# Designing a nanobody against a carboxylate–amine ligase

The target, a carboxylate–amine ligase or possibly one domain of it: MKYKLFRSPGDLDKAVRKHELVAVETGKNIDDVADALIRAVRDDLAEMPEYAHCETAAYAPEPVQEHRRVRRYQYEMMGVVYPQYAEKNILIDYGVIEEAE

The starting nanobody, numbered sequentially along the chain like the target: QVQLVESGGGSVQAGGSLRLSCAASGSTSGVILYGWYRQAPGKQRELVAAIDDIDYTNYADFVKGRFTISRDNAKNTVYLQMNSLKPEDTAVYYCKAYEPIPPRSPDVYEYWGQGTQVTVSS

Folding the sequences together gives this model.
Amino acid sequence: MKYKLFRSPGDLDKAVRKHELVAVETGKNIDDVADALIRAVRDDLAEMPEYAHCETAAYAPEPVQEHRRVRRYQYEMMGVVYPQYAEKNILIDYGVIEEAE
Amino acid sequence: QVQLVESGGGSVQAGGSLRLSCAASGSTSGVILYGWYRQAPGKQRELVAAIDDIDYTNYADFVKGRFTISRDNAKNTVYLQMNSLKPEDTAVYYCKAYEPIPPRSPDVYEYWGQGTQVTVSS
Repeated sequence: MKYKLFRSPGDLDKAVRKHELVAVETGKNIDDVADALIRAVRDDLAEMPEYAHCETAAYAPEPVQEHRRVRRYQYEMMGVVYPQYAEKNILIDYGVIEEAE
Repeated sequence: QVQLVESGGGSVQAGGSLRLSCAASGSTSGVILYGWYRQAPGKQRELVAAIDDIDYTNYADFVKGRFTISRDNAKNTVYLQMNSLKPEDTAVYYCKAYEPIPPRSPDVYEYWGQGTQVTVSS
């Protein structure tokens, strides 16, 4: 299985037309690649110049919760940035497309 | 609730080494990230190194190559191995932990240790 990780600019609005491919991981199933996808999200956050010195976190992929599977992602992930002197943490959404090899 | 206790600080000559320990206790299973911070007199507290629950690490530019963060899950302990110490490394070193509340929330509760003094003399 091939797992394509996308950063989804403007995901909070659900009007995303631009997808930035961040990583491609290969494994037997989503659990097999979960740690690699987490590292890829963490690396993506660390490469953003505005967040380069912030602590970050990423959560394991979860299946898209809605019953209608017309969405482009089979899994979703969340990256979090902890700014040192800001009141709010920053949430960055990611999507994962599962493709047969 | 998480309690953090630092140890391993002390005085050392320049070029020396110290190993800091941060023992975590209480309900630690929800902690996703541990970090070491330092604060010298008259300066702001700054990140030194961090490690997450899958051993992803990051380091401040000024300490990369000299310090190594690690953890031992069996002992609930995070370590900072500090080598090639310089007088400018003199500071109080703090351990910090992040726990999302509720789980997977972008919002976290932050836990701090009391700090341990590191003094590096010429």

Every structure and outcome here is a computed prediction, and none has been checked by experiment.

## 1. Ile54Val + Tyr98Arg

The binder's Ile54, in CDR2, rests against Asp35, Ile38 and Arg39 of a target helix. Tyr98, in CDR3, hydrogen-bonds to the target's Glu55 and lies against it and Tyr82. What happens when one shrinks and the other becomes positive?

Predicted binding is reduced, and the variant cannot be placed reliably on the target. Valine may cover the helix less fully, but either replacement could be responsible. The starting design remains the parent sequence, the one on which each variant is built.

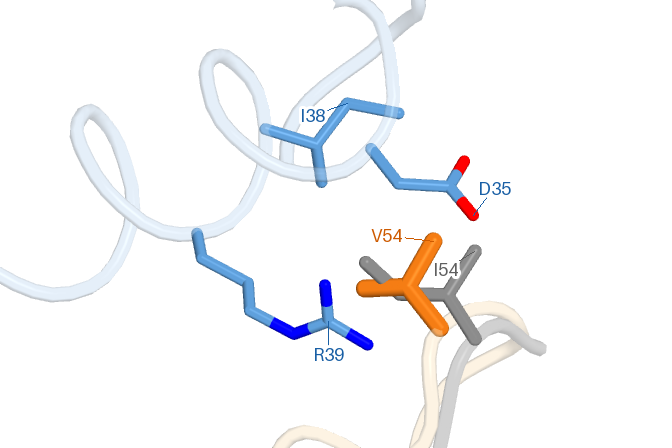
Ile54Val beside the target's Asp35, Ile38 and Arg39, with the old side chain gray, the new one orange and target residues blue. Here and below, any dashes link polar atoms that lie close in one sampled model; the discussion ignores those that don't recur across predictions.

## 2. Tyr98Asn + Pro106Phe

The binder's Pro106, in CDR3, sits on the target's Val80 and Leu91, and its backbone hydrogen-bonds to Asn89. How does an aromatic ring fare here, alongside asparagine in place of Tyr98?

This variant is a much poorer predicted binder, with no dependable binding geometry. Asparagine may be too short to reach the target's Glu55 and Tyr82, and phenylalanine may crowd the hydrophobic patch.

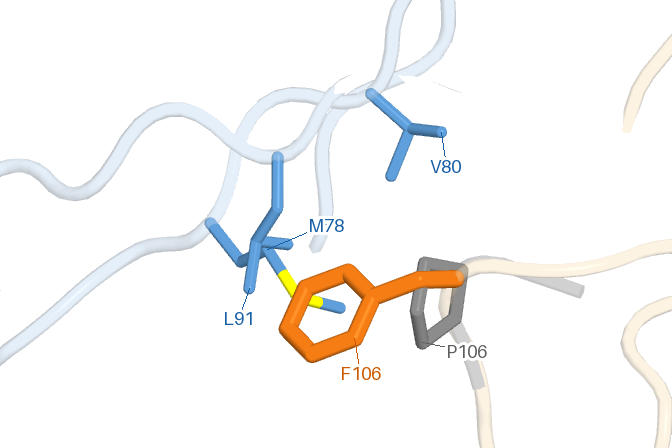
Pro106Phe, overlaid on the parent's pose, near the target's Met78, Val80 and Leu91.

## 3. Leu33Glu + Tyr56Phe

The binder's Leu33, in CDR1, touches the target's Glu55. Tyr56, in CDR2, lies along the target's Arg39, Arg42 and Asp43, hydrogen-bonding to the last. What follows from adding a charge and removing a hydroxyl?

Predicted binding drops sharply, and the pose becomes uncertain. Glutamate probably repels the target's Glu55, while phenylalanine cannot offer Asp43 a side-chain hydrogen bond.

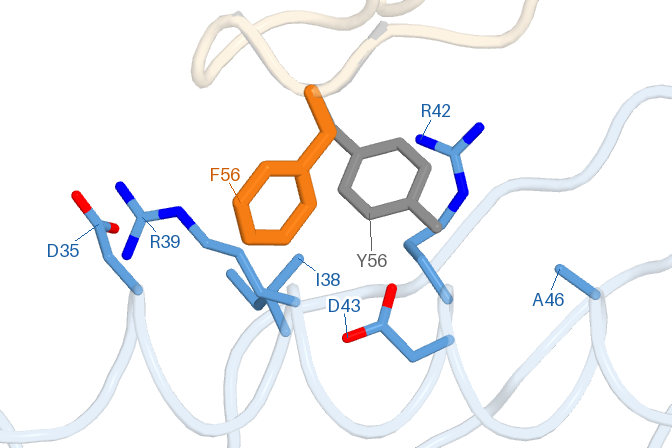
Tyr56Phe, overlaid on the parent's pose, near the target's Arg39, Arg42 and Asp43.

## 4. Arg104Ser + Ser105Ala

In CDR3, Arg104 leans on the target's Tyr59 and Glu62, forms a salt bridge with Glu62 and hydrogen-bonds to the Ala60 backbone. Ser105 bonds to the target's Tyr59 through its own backbone. How does trimming both work out?

The variant is predicted to bind far worse, and no clear pose emerges. Alanine retains the backbone groups, so losing arginine's reach and charge is the likelier cause.

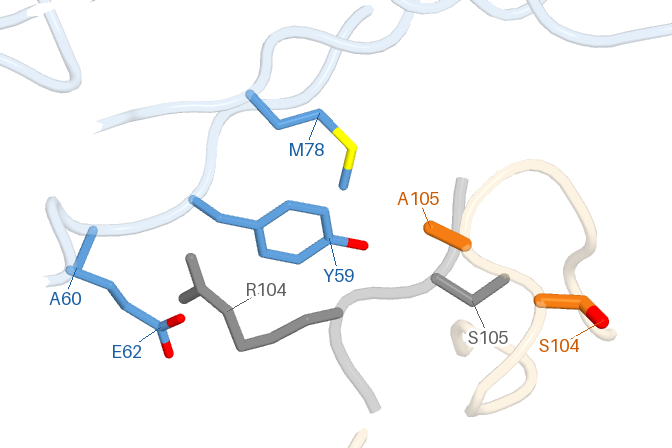
Arg104Ser + Ser105Ala, overlaid on the parent's pose, near the target's Tyr59, Ala60 and Glu62.

## 5. Ile54Val + Pro106Gly

The binder's Ile54 covers part of the target helix, and Pro106 covers the target's Val80 and Leu91. What do smaller residues do at these two sites?

Predicted binding is greatly reduced, with no trustworthy placement. Both replacements remove nonpolar surface, and glycine may also loosen a loop that proline holds in shape.

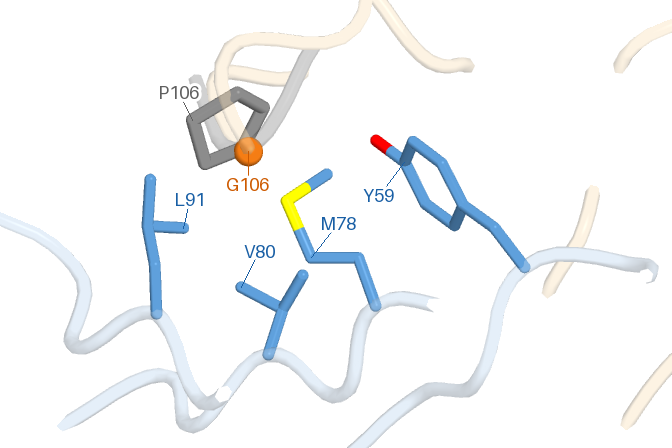
Pro106Gly near the target's Tyr59, Met78, Val80 and Leu91.

## 6. Ile32Leu + Arg104Phe

The binder's Ile32, in CDR1, touches the target's Tyr59, as does Arg104, which also pairs with Glu62. How do leucine and phenylalanine suit these places?

The result is a far poorer predicted binder whose position is unresolved. Phenylalanine supplies bulk but no salt bridge or side-chain hydrogen bond, suggesting that size alone is insufficient at 104. Leucine's share is unknown.

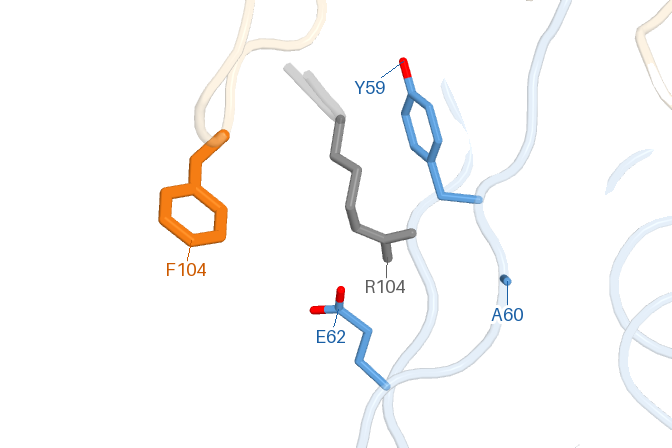
Arg104Phe, overlaid on the parent's pose, near the target's Tyr59, Ala60 and Glu62.

## 7. Tyr98Lys + Pro103Arg

The binder's Tyr98 meets the target's Glu55 and Tyr82, whereas Pro103, also in CDR3, has no lasting contact. What comes of making both positive?

This variant is predicted to bind much worse and finds no settled pose. Lysine could in principle pair with the target's Glu55, so charge does not explain the result. Removing proline may disturb the loop.

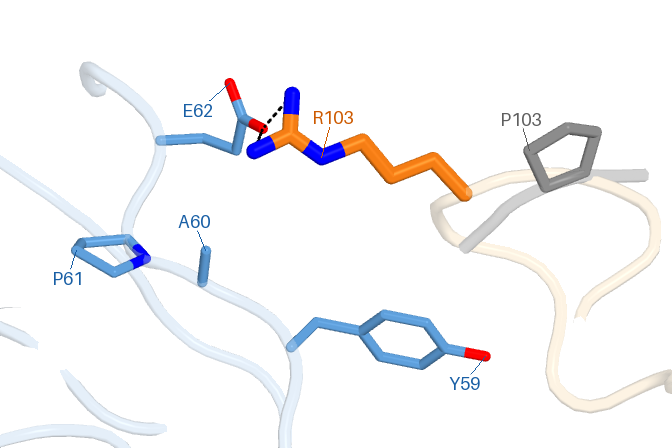
Pro103Arg near the target's Tyr59, Ala60, Pro61 and Glu62.

## 8. Asp52Glu + Asp107Phe

The binder's Asp52, in CDR2, forms a salt bridge with the target's Arg42. Asp107, in CDR3, only grazes the target's Asn89. What if the first is lengthened and the second made aromatic?

Predicted binding falls steeply, leaving the geometry in doubt. The longer acid may misalign the salt bridge, or the binder may tolerate a hydrophobic residue at 107 poorly.

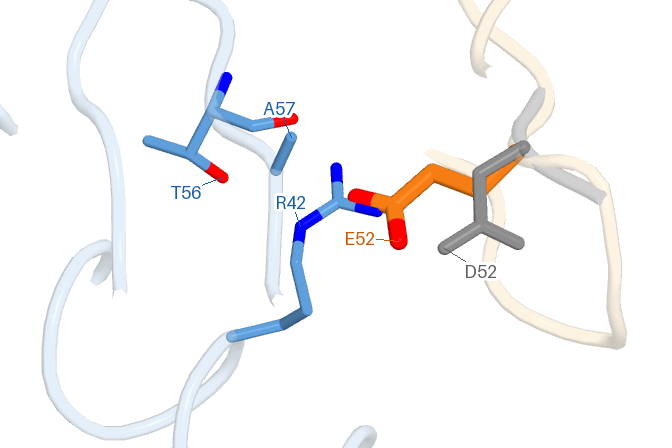
Asp52Glu, overlaid on the parent's pose, near the target's Arg42, Thr56 and Ala57.

## 9. Tyr98His + Arg104Ser

The binder's Tyr98 hydrogen-bonds to the target's Glu55, and Arg104 pairs with Glu62. How do shorter polar side chains serve these acids?

The variant is a much poorer predicted binder, without a reliable pose. Arg104 has now been replaced in three variants that all fare badly, which suggests it matters, although it never changes alone.

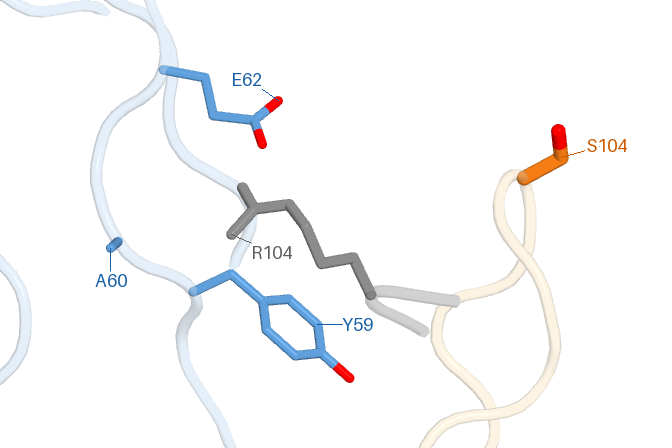
Arg104Ser, overlaid on the parent's pose, near the target's Tyr59, Ala60 and Glu62.

## 10. Gly35Thr + Tyr98Arg

The binder's Gly35, in CDR1, has no side chain and no persistent contact, while Tyr98 touches the target's Glu55 and Tyr82. What do threonine and arginine do together?

Predicted binding is greatly improved, and this becomes the parent sequence. Thr35 touches and hydrogen-bonds to the target's Glu55. Arg98 forms a salt bridge with that glutamate while still lying against it and Tyr82. The binder's Lys96 also gains a salt bridge to Glu55, and Asp52 settles against the target's Arg42.

A carboxylate enclosed in an interface needs partners to replace water, and this pair probably supplies them. Tyr98Arg also appears in variant 1, so its value seems to depend on the accompanying replacement.

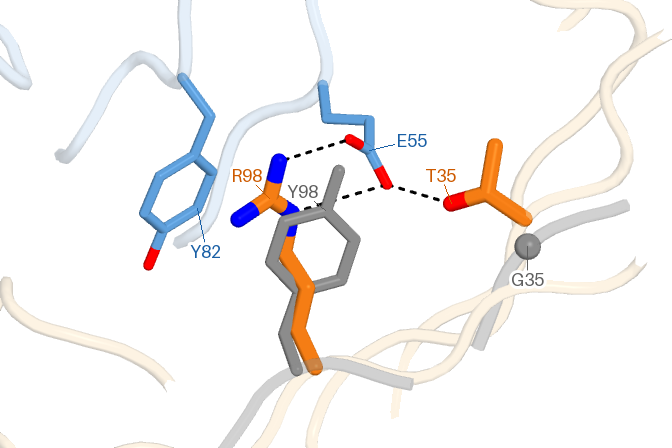
Tyr98Arg + Gly35Thr beside the target's Glu55 and Tyr82.

## 11. Asp55Ser + Pro103Arg

Neither the binder's Asp55, in CDR2, nor its Pro103 holds a regular contact with the target. What happens when the new parent takes serine and arginine there?

The variant is predicted to bind worse. Ser55 stays out of contact, and Arg103 gains a salt bridge with the target's Glu62. However, the binder's Ile32 and Pro100 lose the target's Tyr59, and Pro106 loses Met78. The new charge pair may come at the cost of loop shape, consistent with variant 7.

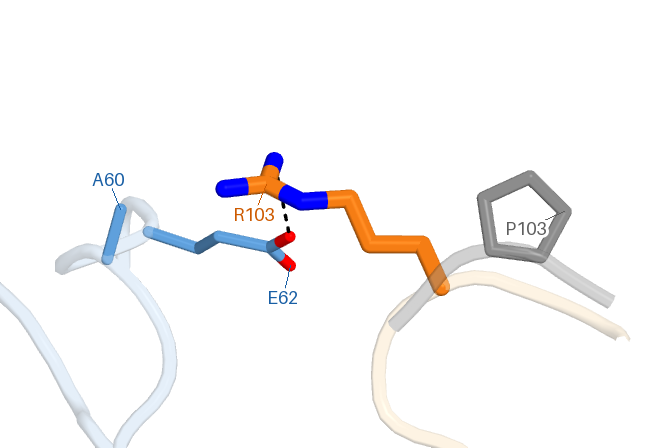
Pro103Arg beside the target's Ala60 and Glu62.

## 12. Ile54Val + Ile101Leu

The binder's Ile54 touches the target's Asp35, Ile38 and Arg39, and now also bonds to Arg39 through its backbone. Ile101, in CDR3, makes no consistent contact. How much do two conservative replacements matter?

Predicted binding is strongly reduced. Val54 keeps the backbone bond but no longer rests against Arg39, Leu101 remains out of contact, and the binder's Pro106 loses the target's Met78. Every variant with Val54 has fared worse, suggesting that isoleucine's extra carbon is useful.

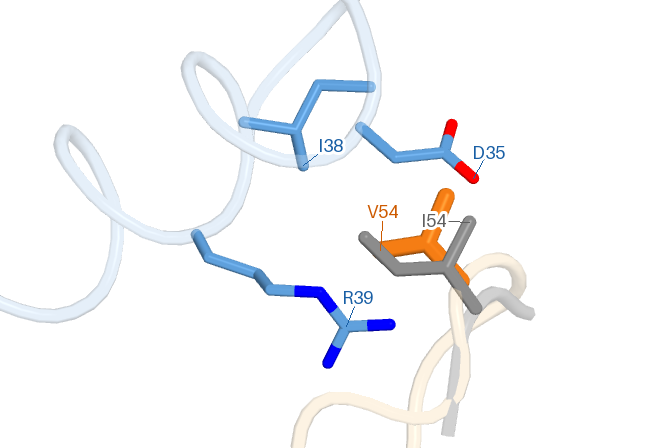
Ile54Val beside the target's Asp35, Ile38 and Arg39.

## 13. Lys96Arg + Asp107Leu

The binder's Lys96, at the base of CDR3, pairs with the target's Glu55, and Asp107 brushes Asn89. What is the effect of a bulkier base and a nonpolar side chain?

This is a far poorer predicted binder, with no convincing placement. Arginine may not fit the crowded space around Glu55. Alternatively, as in variant 8, a hydrophobic residue at 107 may be the problem.

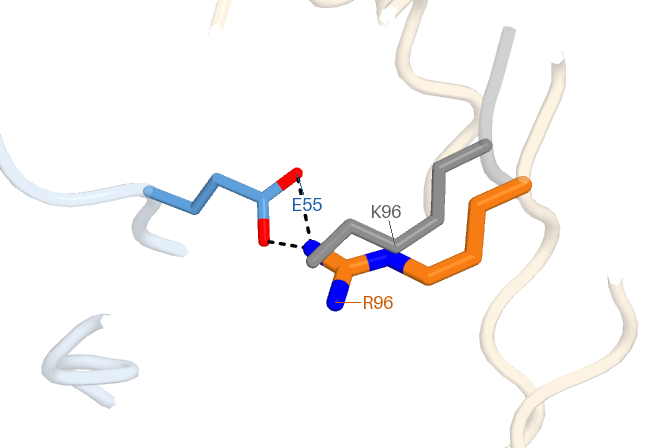
Lys96Arg beside the target's Glu55.

## 14. Leu33His + Ser105Met

The binder's Leu33 lies against the target's Glu55, and the Ser105 backbone bonds to Tyr59. How do histidine and methionine compare?

The variant is predicted to bind far worse. His33 trades the Glu55 contact for a hydrogen bond to the target's Thr56 backbone, while Met105 keeps the Tyr59 bond. The binder's Tyr56 and Arg104 lose their bonds to the target backbone at Asp43 and Ala60, respectively, so the interface may have shifted.

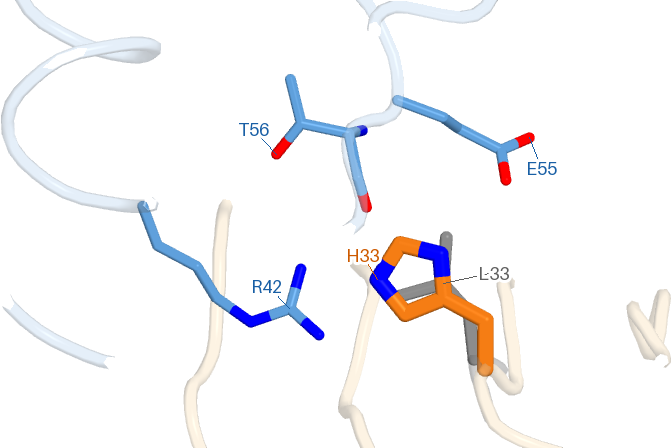
Leu33His near the target's Arg42, Glu55 and Thr56.

## 15. Leu33Phe + Tyr56Arg

The binder's Leu33 touches the target's Glu55. Tyr56 rests along the target helix, bonding to both the side chain and backbone of Asp43. What if they become phenylalanine and arginine?

Predicted binding is much reduced, and the pose is unreliable. Phenylalanine may be too large, and arginine, though complementary to Asp43, would sit near the target's positive Arg39 and Arg42.

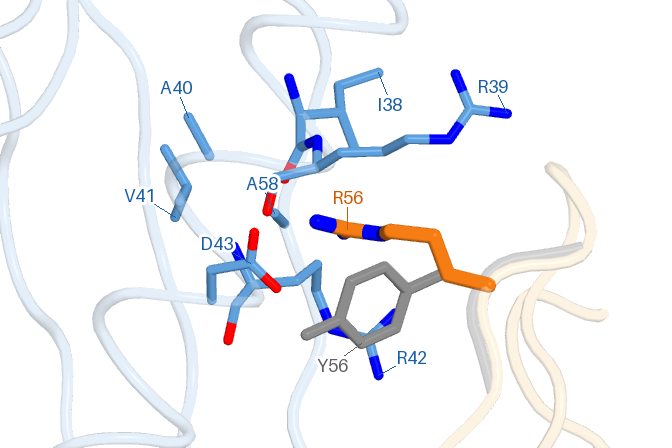
Tyr56Arg, overlaid on the parent's pose, near the target's Arg39, Arg42 and Asp43.

## 16. Ile32Leu + Leu33Lys

These CDR1 neighbors contact the target's Tyr59 and Glu55, respectively. How does the interface respond to an isomer at 32 and a positive charge at 33?

The variant is a much poorer predicted binder and cannot be positioned with confidence. Acidic, basic, polar and aromatic replacements of Leu33 have all accompanied large losses. Leucine's compact, nonpolar shape probably suits the site, though partner replacements cloud each comparison.

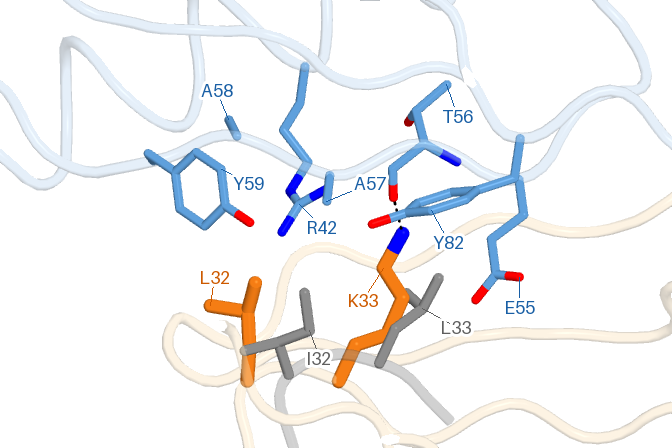
Leu33Lys + Ile32Leu near the target's Glu55, Thr56 and Tyr59.

## 17. Asp53Arg + Asp107Glu

The binder's Asp53, in CDR2, has no stable contact, and Asp107 only skims the target's Asn89. What follows from reversing one charge and extending the other?

Predicted binding is improved, and the variant becomes the parent sequence. Arg53 stays out of contact, and Glu107 still just grazes Asn89. The binder's Asp52 loses its close fit against the target's Arg42 while keeping the salt bridge, and Ile54 loses its backbone bond to Arg39. The contacts do not explain the gain.

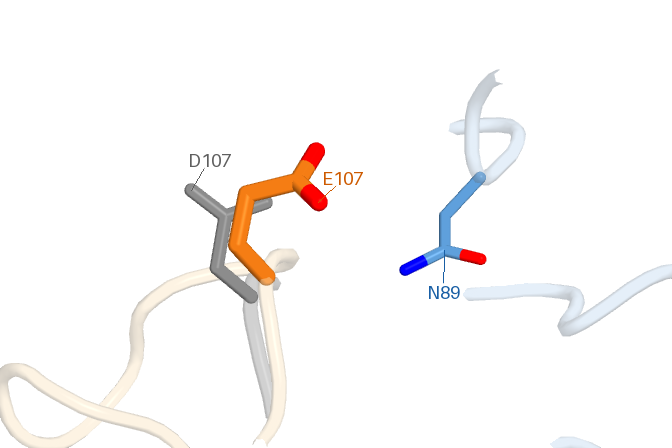
Asp107Glu beside the target's Asn89.

## 18. Pro106Val + Val108Thr

The binder's Pro106 sits on the target's Val80 and Leu91, with a backbone bond to Asn89. Val108, also in CDR3, touches the target's Tyr82. What do valine and threonine bring?

This variant is a better predicted binder, and both replacements are kept. Val106 retains the backbone bond and nestles against the target's Met78, Val80, Asn89 and Leu91, while Thr108 still touches Tyr82. Valine may fill a patch that glycine leaves bare and phenylalanine overcrowds, although threonine could share the credit.

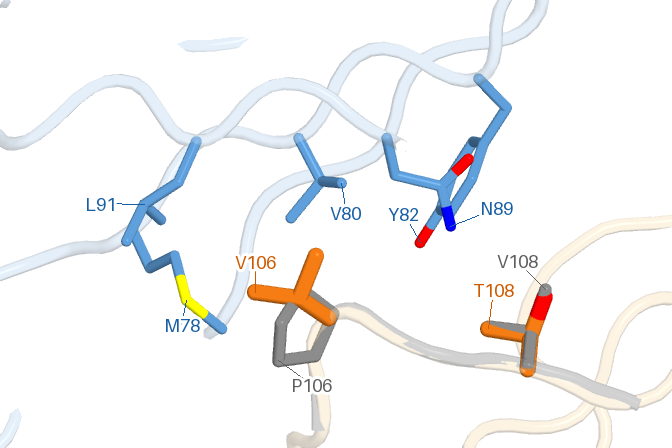
Pro106Val + Val108Thr beside the target's Met78, Val80, Tyr82, Asn89 and Leu91.

## What this target asks of a binder

The best design is variant 18, which carries Gly35Thr + Asp53Arg + Tyr98Arg + Pro106Val + Asp107Glu + Val108Thr. It has a confidently modelled interface and is predicted to bind far better than the starting design.

Its sequence: QVQLVESGGGSVQAGGSLRLSCAASGSTSGVILYTWYRQAPGKQRELVAAIDRIDYTNYADFVKGRFTISRDNAKNTVYLQMNSLKPEDTAVYYCKAREPIPPRSVETYEYWGQGTQVTVSS

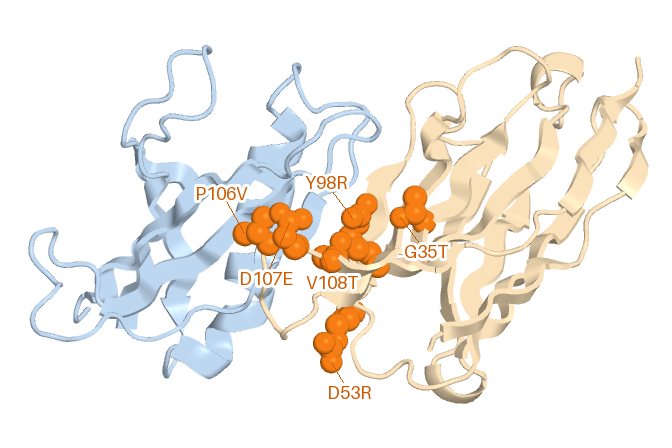
The final complex, with the target pale blue, the binder pale orange and side chains that differ from the start as orange spheres.

The predictions favor surrounding the target's Glu55 with hydrogen-bond donors and positive charges, here the binder's Thr35, Tyr37, Lys96 and Arg98, flanked by nonpolar Leu33 and Leu47. Along the target helix, they favor a short acid at binder position 52 for Arg42, isoleucine at 54, and tyrosine at 56 for Asp43.

Around the target's Tyr59 and Glu62, they favor keeping the binder's Ile32, Arg104 and Ser105, with proline at 103. The target's Met78, Val80 and Leu91 appear to suit a medium-sized nonpolar residue at binder position 106, and Tyr82 accepts threonine at 108.

They disfavor replacing the binder's Leu33 or Arg104, shortening Ile54, putting glycine or phenylalanine at 106, and making 107 hydrophobic. Because every replacement comes paired with another, these preferences remain inferences, and a new salt bridge or hydrogen bond should always be weighed against the contacts lost elsewhere.